The target was the SUKH-4 immunity protein of a toxin-antitoxin system from Rhodococcus.

Target sequence: MGFSLIFVRVHGDEQRDADRDAVAAFLETRGLRAAGSAGRGSLLVDADGQALSFDGHWTDLHLDPLDQEEPLSGGIDHASLSDEETTFIYELCVAAGFLIANLQGNPTYLVPGANHAPEDVPDQEDIDWVNSAAELRQALAGNFDDFRAWRDRVVAQYADGRADRE

Starting minibinder sequence: MTSYERMMLRIFIKFLEVNGLYNIFLSKFSSDEEKDRVVERFILKMSREGKLSLSLKGLFFEFMKFVASL

In silico complex, binder last:
């Protein structure tokens, strides 16, 4: 299992497309491209096809192909949350107009650079508003034990419930 | 499915996988294709009921009820 984030842009109960021109410019400035096919998500790679590395660790950061028909999304499945990685994520999400879904919870949603109105975020009660990479890193730090405890309780209750049924 | 529903499906499937819940709560289905279709039906149900704005934990609670009813 890894530390996973998903990047999406939303407006109420609609997914909104990313700012594709801003994403293209962001990638071009950094010599990056999304290597993959529509509908599958694509690893971000440099000109040589090598995955990004932050603080000596390869990343699985990905972004949908910029030529796909559907609204863009992206994510990372094994975030290390190093300073370099969180800076890159923050800057990418600001450029694209993405908010961040934190699949570990606590908080569930993070909105960088105030790029969404409160009423547009799926869970208005579990949001953290971040205005720097440092704030993003702080918001993602320190709460994983509580989330893991919740997950363990849910698994235990399910096992007990199945035993009770038969 | 709308693009929003597909987004929430992707988010929720990944949430289940990352947290080790996918195989546990869908264990009675034999393939990942079947499991994904079950989650898809759940997401569509939540969409019709106006519940896709729940937190991921809240959505998971509804999912447990949904799976139990199968």
């Amino acid at each position: 299992m890894g530390f996973s984030l998903i990047f999406v842009r939303v407006h109420g109960d609609e997914q909104r497309d990313a700012d594709r021109d801003a994403v293209a410019a962001f990638l071009e400035t950094r010599g990056l491209r999304a290597a993959g096919s529509a509908g599958r998500g694509s690893l971000l790679v440099d000109a040589d096809g090598q995955a990004l590395s932050f603080d000596g660790h390869w990343t699985d950061l990905h972004l949908d192909p910029l030529d796909q028909e559907e609204p863009l999304s992206g994510g990372i499945d094994h975030a290390s949350l190093s300073d370099e990685e969180t800076t890159f994520i923050y800057e990418l999400c600001v450029a694209a107009g993405f908010l961040i879904a934190n699949l570990q919870g606590n908080p569930t949603y993070l909105v960088p650079g105030a790029n969404h109105a409160p009423e547009d975020v799926p869970d208005q009660e579990d949001i953290d508003w971040v205005n720097s990479a440092a704030e993003l890193r702080q918001a993602l730090a320190g709460n994983f034990d509580d989330f893991r405890a919740w997950r363990d309780r849910v698994v235990a209750q399910y096992a007990d419930g199945r035993a009770d049924r038969e | 499915m709308t693009s929003y529903e597909r987004m929430m499906l992707r988010i929720f499937i990944k949430f289940l996988e990352v947290n080790g819940l996918y195989n546990i709560f869908l264990s009675k289905f034999s393939s990942d294709e079947e499991k994904d279709r079950v989650v898809e039906r759940f997401i569509l149900k939540m969409s019709r009921e106006g519940k896709l704005s729940l937190s991921l934990k809240g959505l998971f609670f509804e999912f447990m009820k949904f799976v139990a009813s199968l």

All structures and outcomes described here were computed predictions, not measurements.

## Mutant 1: F25V/L56S

F25V/L56S ranked far worse than the starting design, which served as the first reference. Binder F25, in helix 2, had rested against target V154 and Y158, and binder L56, in helix 4, against target T108. Both substitutions removed nonpolar surface, a plausible cost, but the mutant could not be placed reliably on the target, and neither change could be blamed alone.

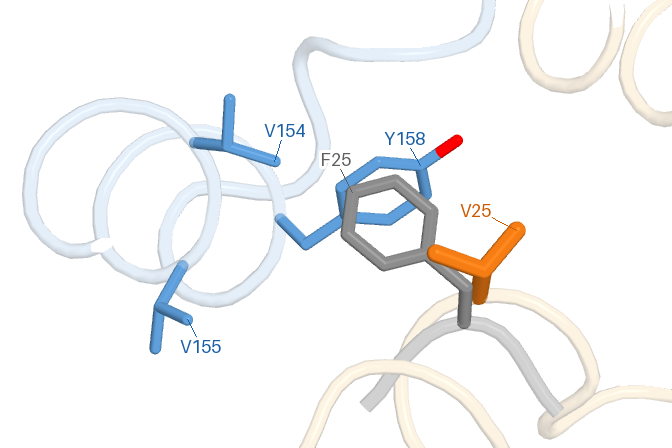
Binder substitution F25V near target V154, V155 and Y158, with the old side chain in gray, the new one in orange and the target residues in blue. Throughout, dashed lines are the polar contacts of just the one model drawn; the text follows the consensus of the predictions, so the two can differ.

## Mutant 2: M7F/F25W

With M7F/F25W, predicted affinity decreased sharply. In helix 1 of the reference, M7 lay against target V8, V10 and Q15. Methionine can bend to follow a surface, whereas a phenyl ring is rigid, and tryptophan added bulk at binder position 25. Crowding at either site was possible, although no dependable complex emerged to show it.

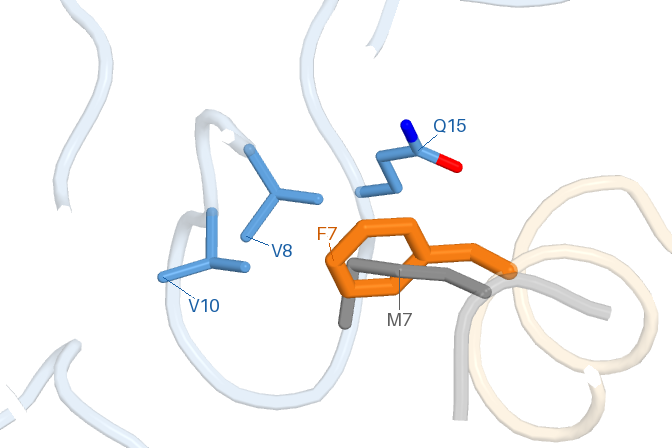
M7F overlaid on the reference pose, beside target V8, V10 and Q15.

## Mutant 3: F25A/F60I

The F25A/F60I mutant was predicted to bind more weakly than the reference. The two binder phenylalanines had covered adjoining parts of a helical stretch of the target, with F60 reaching from helix 4 to target W150 and V154. Removing both rings probably left this hydrophobic patch less well covered, though the mutant's placement was uncertain.

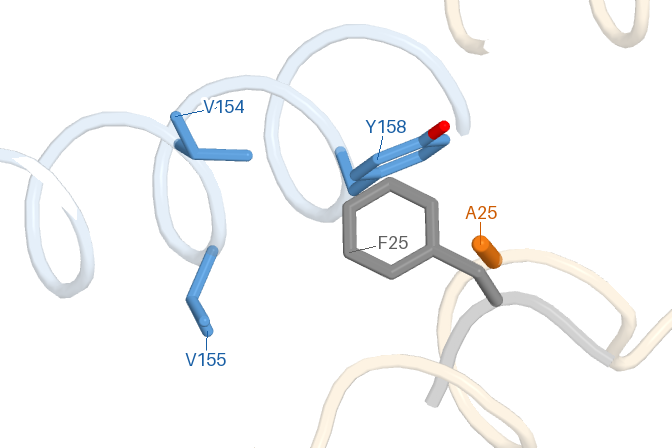
F25A with target V154, V155 and Y158.

## Mutant 4: K14R/F25W

K14R/F25W was much less likely to bind, by the model. Binder K14, in helix 1, had done two jobs, packing against target I6 and L103 and forming a salt bridge with target D77. Arginine kept the charge but brought a broader tip. No reliable arrangement was found, and since F25W had also appeared in mutant 2, the loss could not be assigned to arginine.

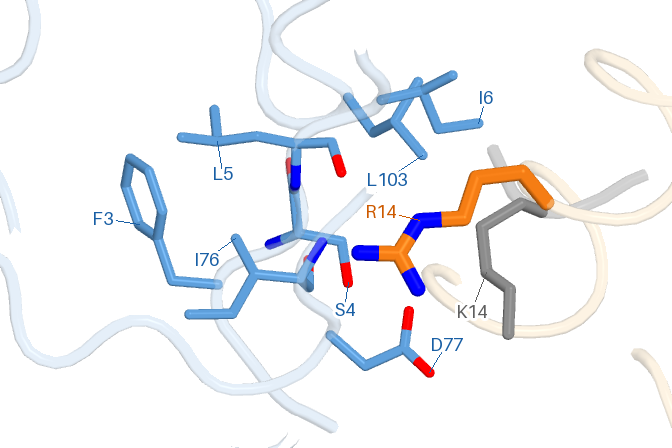
K14R superimposed on the reference pose, among target residues including I6, D77 and L103.

## Mutant 5: R10K/L21F

R10K/L21F left predicted affinity about unchanged. Lysine at binder position 10, in helix 1, preserved arginine's hydrogen bond to target S73. In helix 2, binder L21 had only grazed target R151 and V155, whereas phenylalanine settled against target W150, R151 and V154. However, binder N19 lost its hydrogen bond to the backbone of target L103, which may have offset the added packing. Neither substitution was kept.

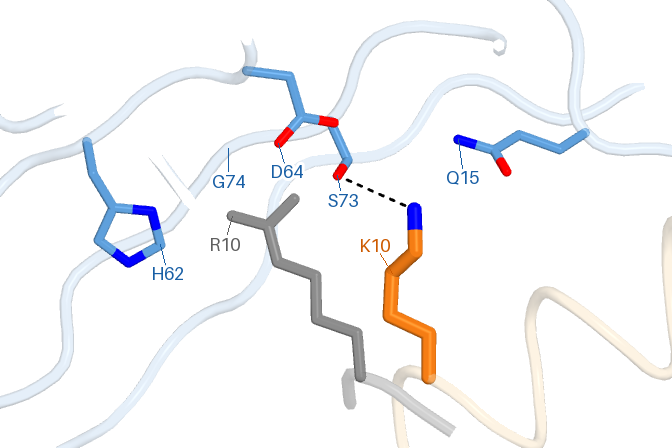
R10K near target S73, with Q15, H62, D64 and G74 of the target also drawn.

## Mutant 6: K14V/N19K

K14V/N19K was predicted to diminish binding greatly. Valine could not reproduce the salt bridge to target D77. Binder N19, also in helix 1, had bonded to the backbone of target L103 and touched target F147 and R151, so lysine there risked both breaking the bond and bringing like charges together. These explanations remained inferences, because the modelled complex was unreliable.

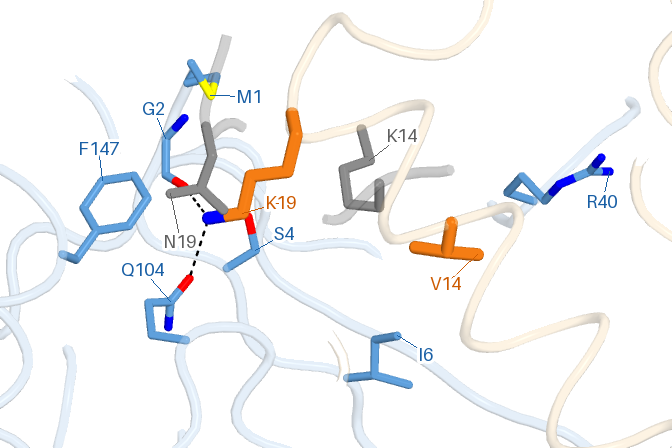
N19K and K14V with target residues including S4, I6, Q104 and F147.

## Mutant 7: M7D/R10Y

The pair M7D/R10Y ranked far below the reference. Aspartate put a charge where binder M7 had met target V8 and V10, and burying a carboxylate against valines is generally costly. Tyrosine replaced the flexible binder arginine that had reached target S73. Either could have contributed, and the prediction offered no trustworthy geometry for separating them.

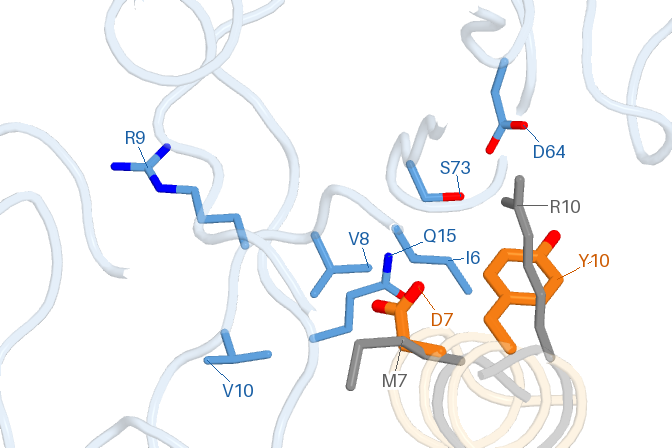
R10Y and M7D laid onto the reference pose, near target V8, V10, Q15 and S73.

## Mutant 8: V18T/L56T

Predicted affinity decreased steeply for V18T/L56T. Binder V18, in helix 1, had contacted target S4, while binder L56 had contacted target T108. Threonine resembles valine in shape but exchanges a methyl group for a hydroxyl, and it is both shorter and more polar than leucine. The mutant had no convincing bound position, and the result suggested that at least one site needed nonpolar character.

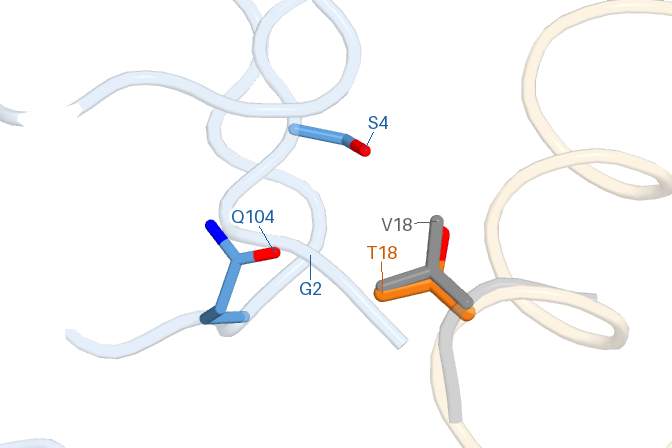
V18T on the reference pose, next to target G2, S4 and Q104.

## Mutant 9: I11V/F15W

I11V/F15W was predicted to bind far more weakly. In helix 1, binder I11 had met target I6, and binder F15 had met the rings of target F147 and W150. Although chemically conservative, the substitutions shortened one side chain and enlarged the other. A gap or a clash could have followed, but the complex was too uncertain to reveal either.

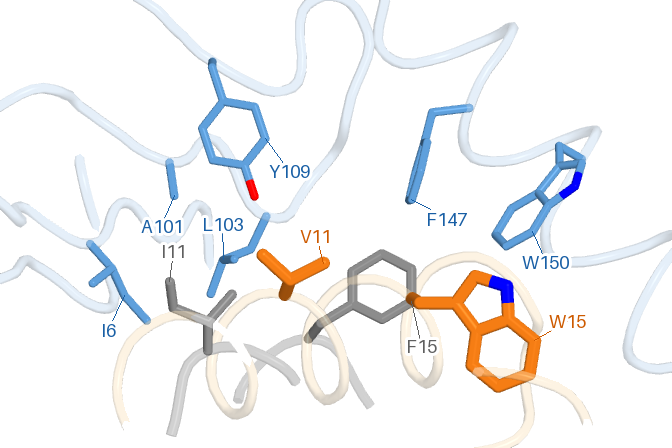
I11V and F15W overlaid on the reference pose, with target I6, L103, F147 and W150.

## Mutant 10: K57H/F60R

By the model, K57H/F60R made binding much less likely. Binder K57, in helix 4, had lain along target F147 and W150, and binder F60 against target W150 and V154. Histidine lacked lysine's long aliphatic stem, and arginine brought charge to a hydrophobic contact. Both were plausible liabilities on this aromatic surface, though no secure binding mode was obtained.

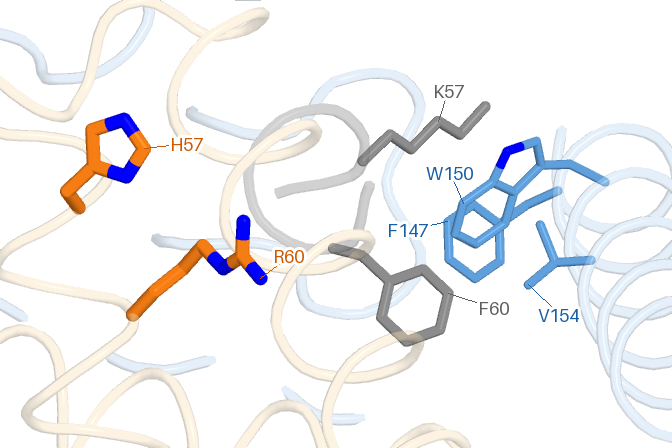
K57H and F60R placed on the reference pose, beside target F147, W150 and V154.

## Mutant 11: R10M/I11L

R10M/I11L ranked worse than the reference. Methionine gave up the polar group with which binder R10 had bonded to target S73. Leucine kept the volume of binder I11 but moved its branch point, perhaps altering the fit against target I6. The mutant's own contacts could not be established with confidence.

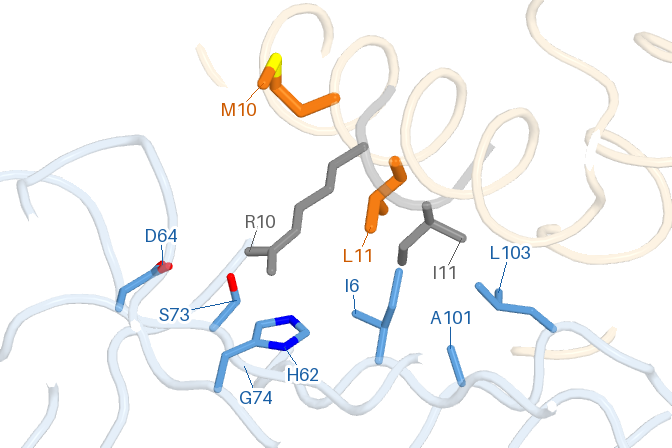
R10M and I11L superimposed on the reference pose, near target I6, S73 and L103.

## Mutant 12: E17Q/S53N

E17Q/S53N was predicted to boost binding. Binder S53, in a loop, had only brushed target P122 and D123, whereas N53 made a hydrogen bond through its backbone to target Q124. In helix 1, binder E17 had made marginal contact with target M1, and Q17 had no consistent partner. A better-seated loop or the removal of a negative charge might have explained the gain. Both substitutions were carried forward in the new reference.

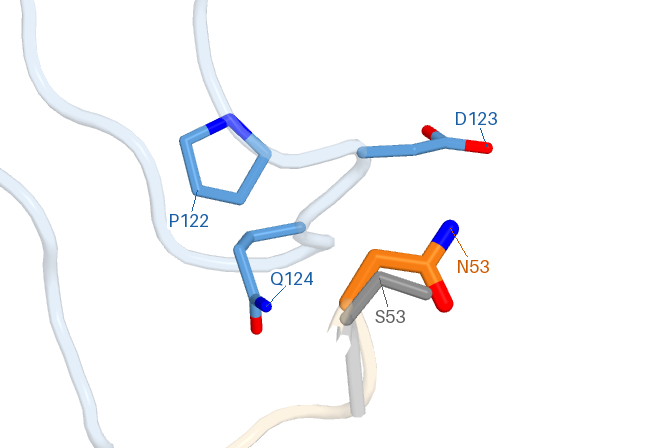
S53N beside target P122, D123 and Q124.

## Mutant 13: N53E/L56I

With N53E/L56I, predicted affinity decreased relative to the new reference. Binder E53 lost the backbone bond to target Q124 and scarcely reached target D123, possibly because the two carboxylates repelled each other. Binder L56, which contacted target L103 in this reference, gave way to an isoleucine resting on target T108. Binder N19 gained contact with target R151, but the mutant was set aside.

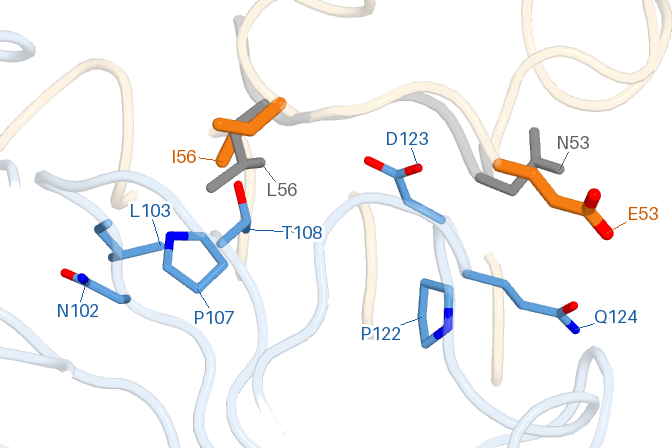
L56I and N53E with target residues including L103, T108, D123 and Q124.

## Mutant 14: R10M/N53M

R10M/N53M ranked about level with the reference and was not adopted. Binder M10 lost the hydrogen bond to target S73, only skimming that residue and target I6 and V8. Binder M53 exchanged the backbone bond to target Q124 for packing against target P122, and binder S27 gained a hydrogen bond to target R162. Both lost bonds therefore seemed dispensable or replaceable, which cast some suspicion on I11L in mutant 11.

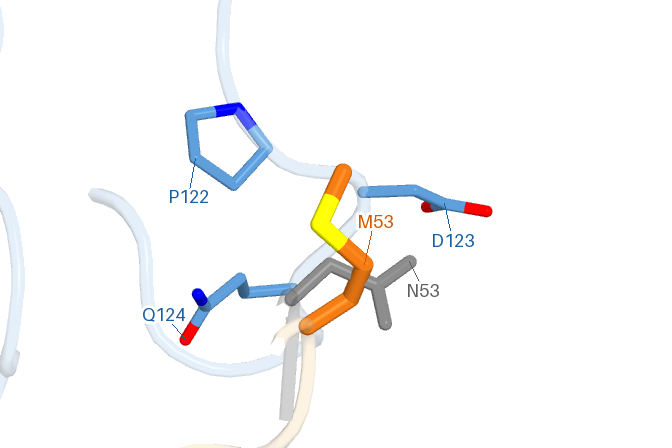
N53M near target P122, D123 and Q124.

## Mutant 15: S55Y/K57N

The S55Y/K57N mutant was predicted to bind much more weakly. In the reference, loop residue S55 bonded through its backbone to target Q124, while binder K57 hydrogen-bonded to target N106 and lay against target F147 and W150. Tyrosine may have disturbed the loop, and asparagine may have been too short to replace lysine. No credible complex was available to check either idea.

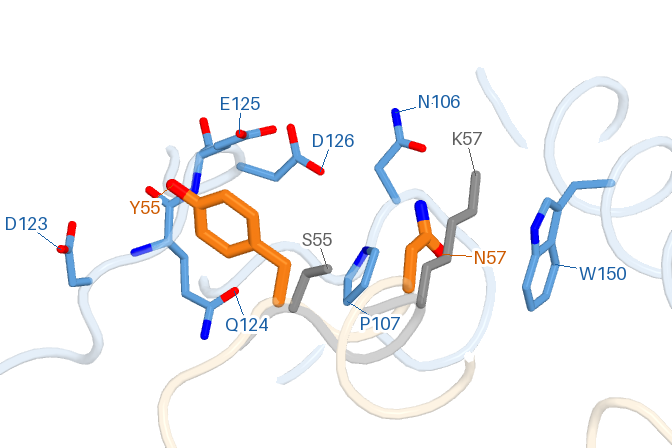
S55Y and K57N laid onto the reference pose, with target residues including N106, Q124 and W150.

## Mutant 16: L54H/M64R

L54H/M64R ranked far worse. The backbone of binder loop residue L54 had also bonded to target Q124, and binder M64, in helix 4, had made only slight contact with target V154. These contacts did little to explain so large a loss, and the mutant's placement was doubtful. Replacing two hydrophobic residues might instead have unsettled the binder's own fold.

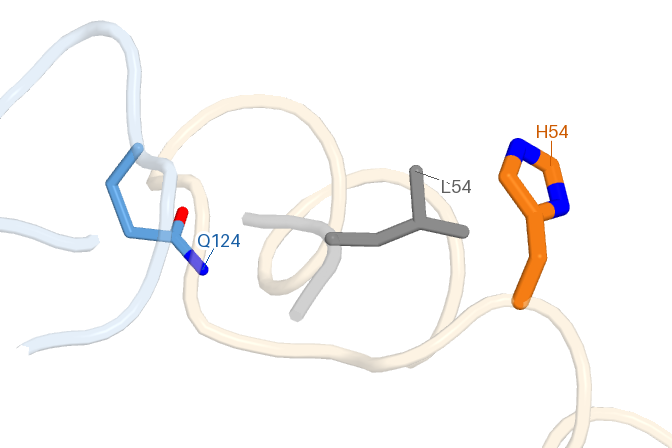
L54H overlaid on the reference pose, next to target Q124.

## Mutant 17: G20Y/S27M

G20Y/S27M was predicted to diminish binding severely. Binder G20, in a loop, had no regular target partner, whereas tyrosine packed against target M1 and bonded to its backbone. Binder loop position 27 went from grazing target Y158 to resting on target R162. Elsewhere, however, binder I11 lost contact with target I6, and binder N53 lost its bond to target Q124. Glycine permits turns that other residues resist, so the peripheral gains may have come with a shift of the main interface.

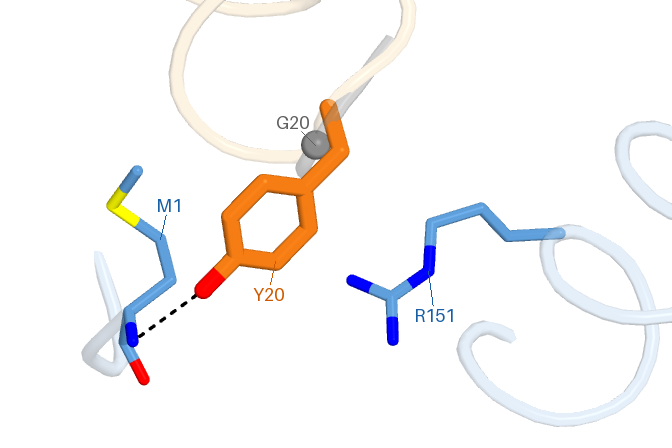
G20Y with target M1 and R151.

## Mutant 18: F25V/L56F

With F25V/L56F, predicted affinity increased greatly. Where binder L56 had packed only against target L103, phenylalanine spanned target A101, N102, L103, T108 and Y109. Binder V25 retained the contact with target Y158. Binder Y4, N19 and M64 also gained contacts with target V10, R151 and Y158, respectively. This mutant became the reference.

F25V had also been present in mutant 1, paired with serine at position 56. The contrast suggested that the broad ring of binder F56 drove the gain, although the backgrounds differed and neither substitution was tested alone.

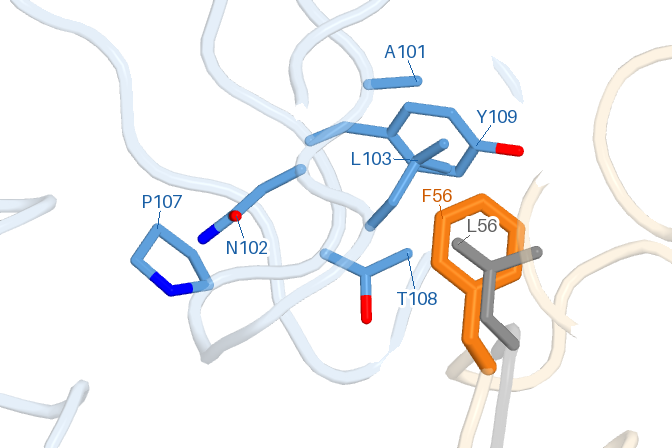
L56F among target A101, N102, L103, P107, T108 and Y109.

## Mutant 19: I11S/N53Y

I11S/N53Y was far less likely to bind than this reference, by the model. Binder I11 had packed against target I6, but serine hardly reached target I6 or L103. Binder N53 had rested on target D123, bonded to its backbone and used its own backbone to bond to target Q124, whereas tyrosine only brushed target P122 and D123. Binder S3 also lost its hydrogen bond to the backbone of target Q15, and binder M7 and K14 lost contact with target V10 and I6, respectively, suggesting that helix 1 had loosened. The reference was retained.

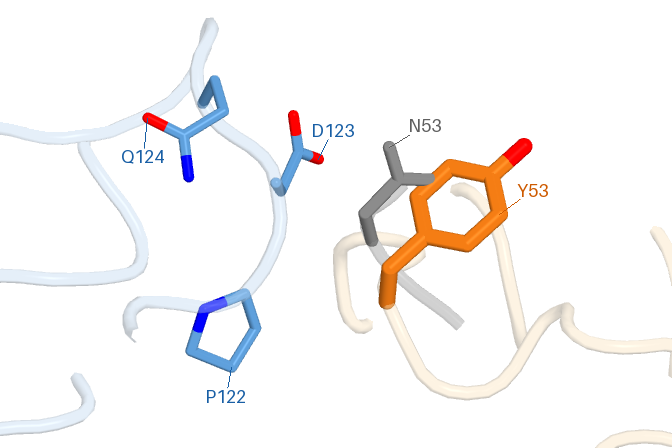
N53Y beside target P122, D123 and Q124.

## The final design and the target's preferences

The best-ranked design was mutant 18, which carried E17Q/F25V/S53N/L56F and was predicted to bind far more tightly than the start, with a confidently modelled interface.

Final sequence: MTSYERMMLRIFIKFLQVNGLYNIVLSKFSSDEEKDRVVERFILKMSREGKLNLSFKGLFFEFMKFVASL

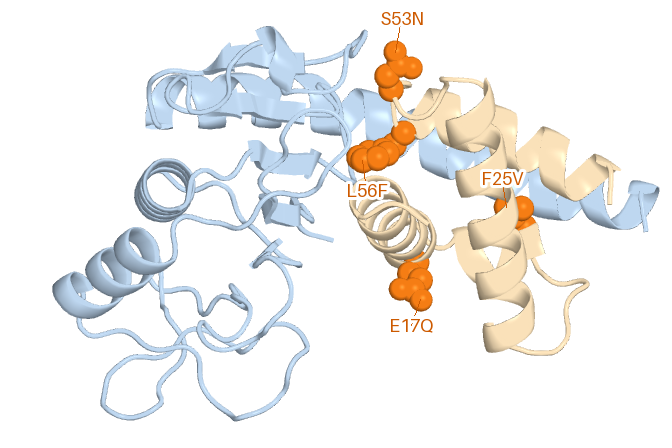
The whole final complex, with the target in pale blue, the binder in pale orange and the side chains that differ from the start as orange spheres.

Along binder helix 1, the predictions favored closely fitted nonpolar side chains: M7 against target V8 and V10, I11 against target I6, F15 against target L103, F147 and W150, and V18 against target S4, L103 and Q104. Polar contacts accompanied them, from binder K14 to target D77 and from binder N19 to the backbone of target L103. Binder position 10 seemed more tolerant, accepting lysine or methionine in some combinations.

In binder helix 4, the favored pattern was an aromatic ring at position 56 over the target patch around L103 and Y109, with a long lysine at 57 and phenylalanine at 60 around target W150. Binder I24, V25 and M64 covered target Y158, and valine sufficed at 25 when paired with F56. At binder position 53, asparagine suited the target loop at D123 and Q124, and methionine appeared tolerable.

The predictions disfavored mutants that put polar or charged groups at the binder's hydrophobic contacts, tryptophan at 15 or 25, glutamate at 53, or tyrosine at loop positions 20, 53 or 55. Because every mutant carried two substitutions, these preferences were inferred from pairs. Overall, added packing was favored when it left the main interface intact.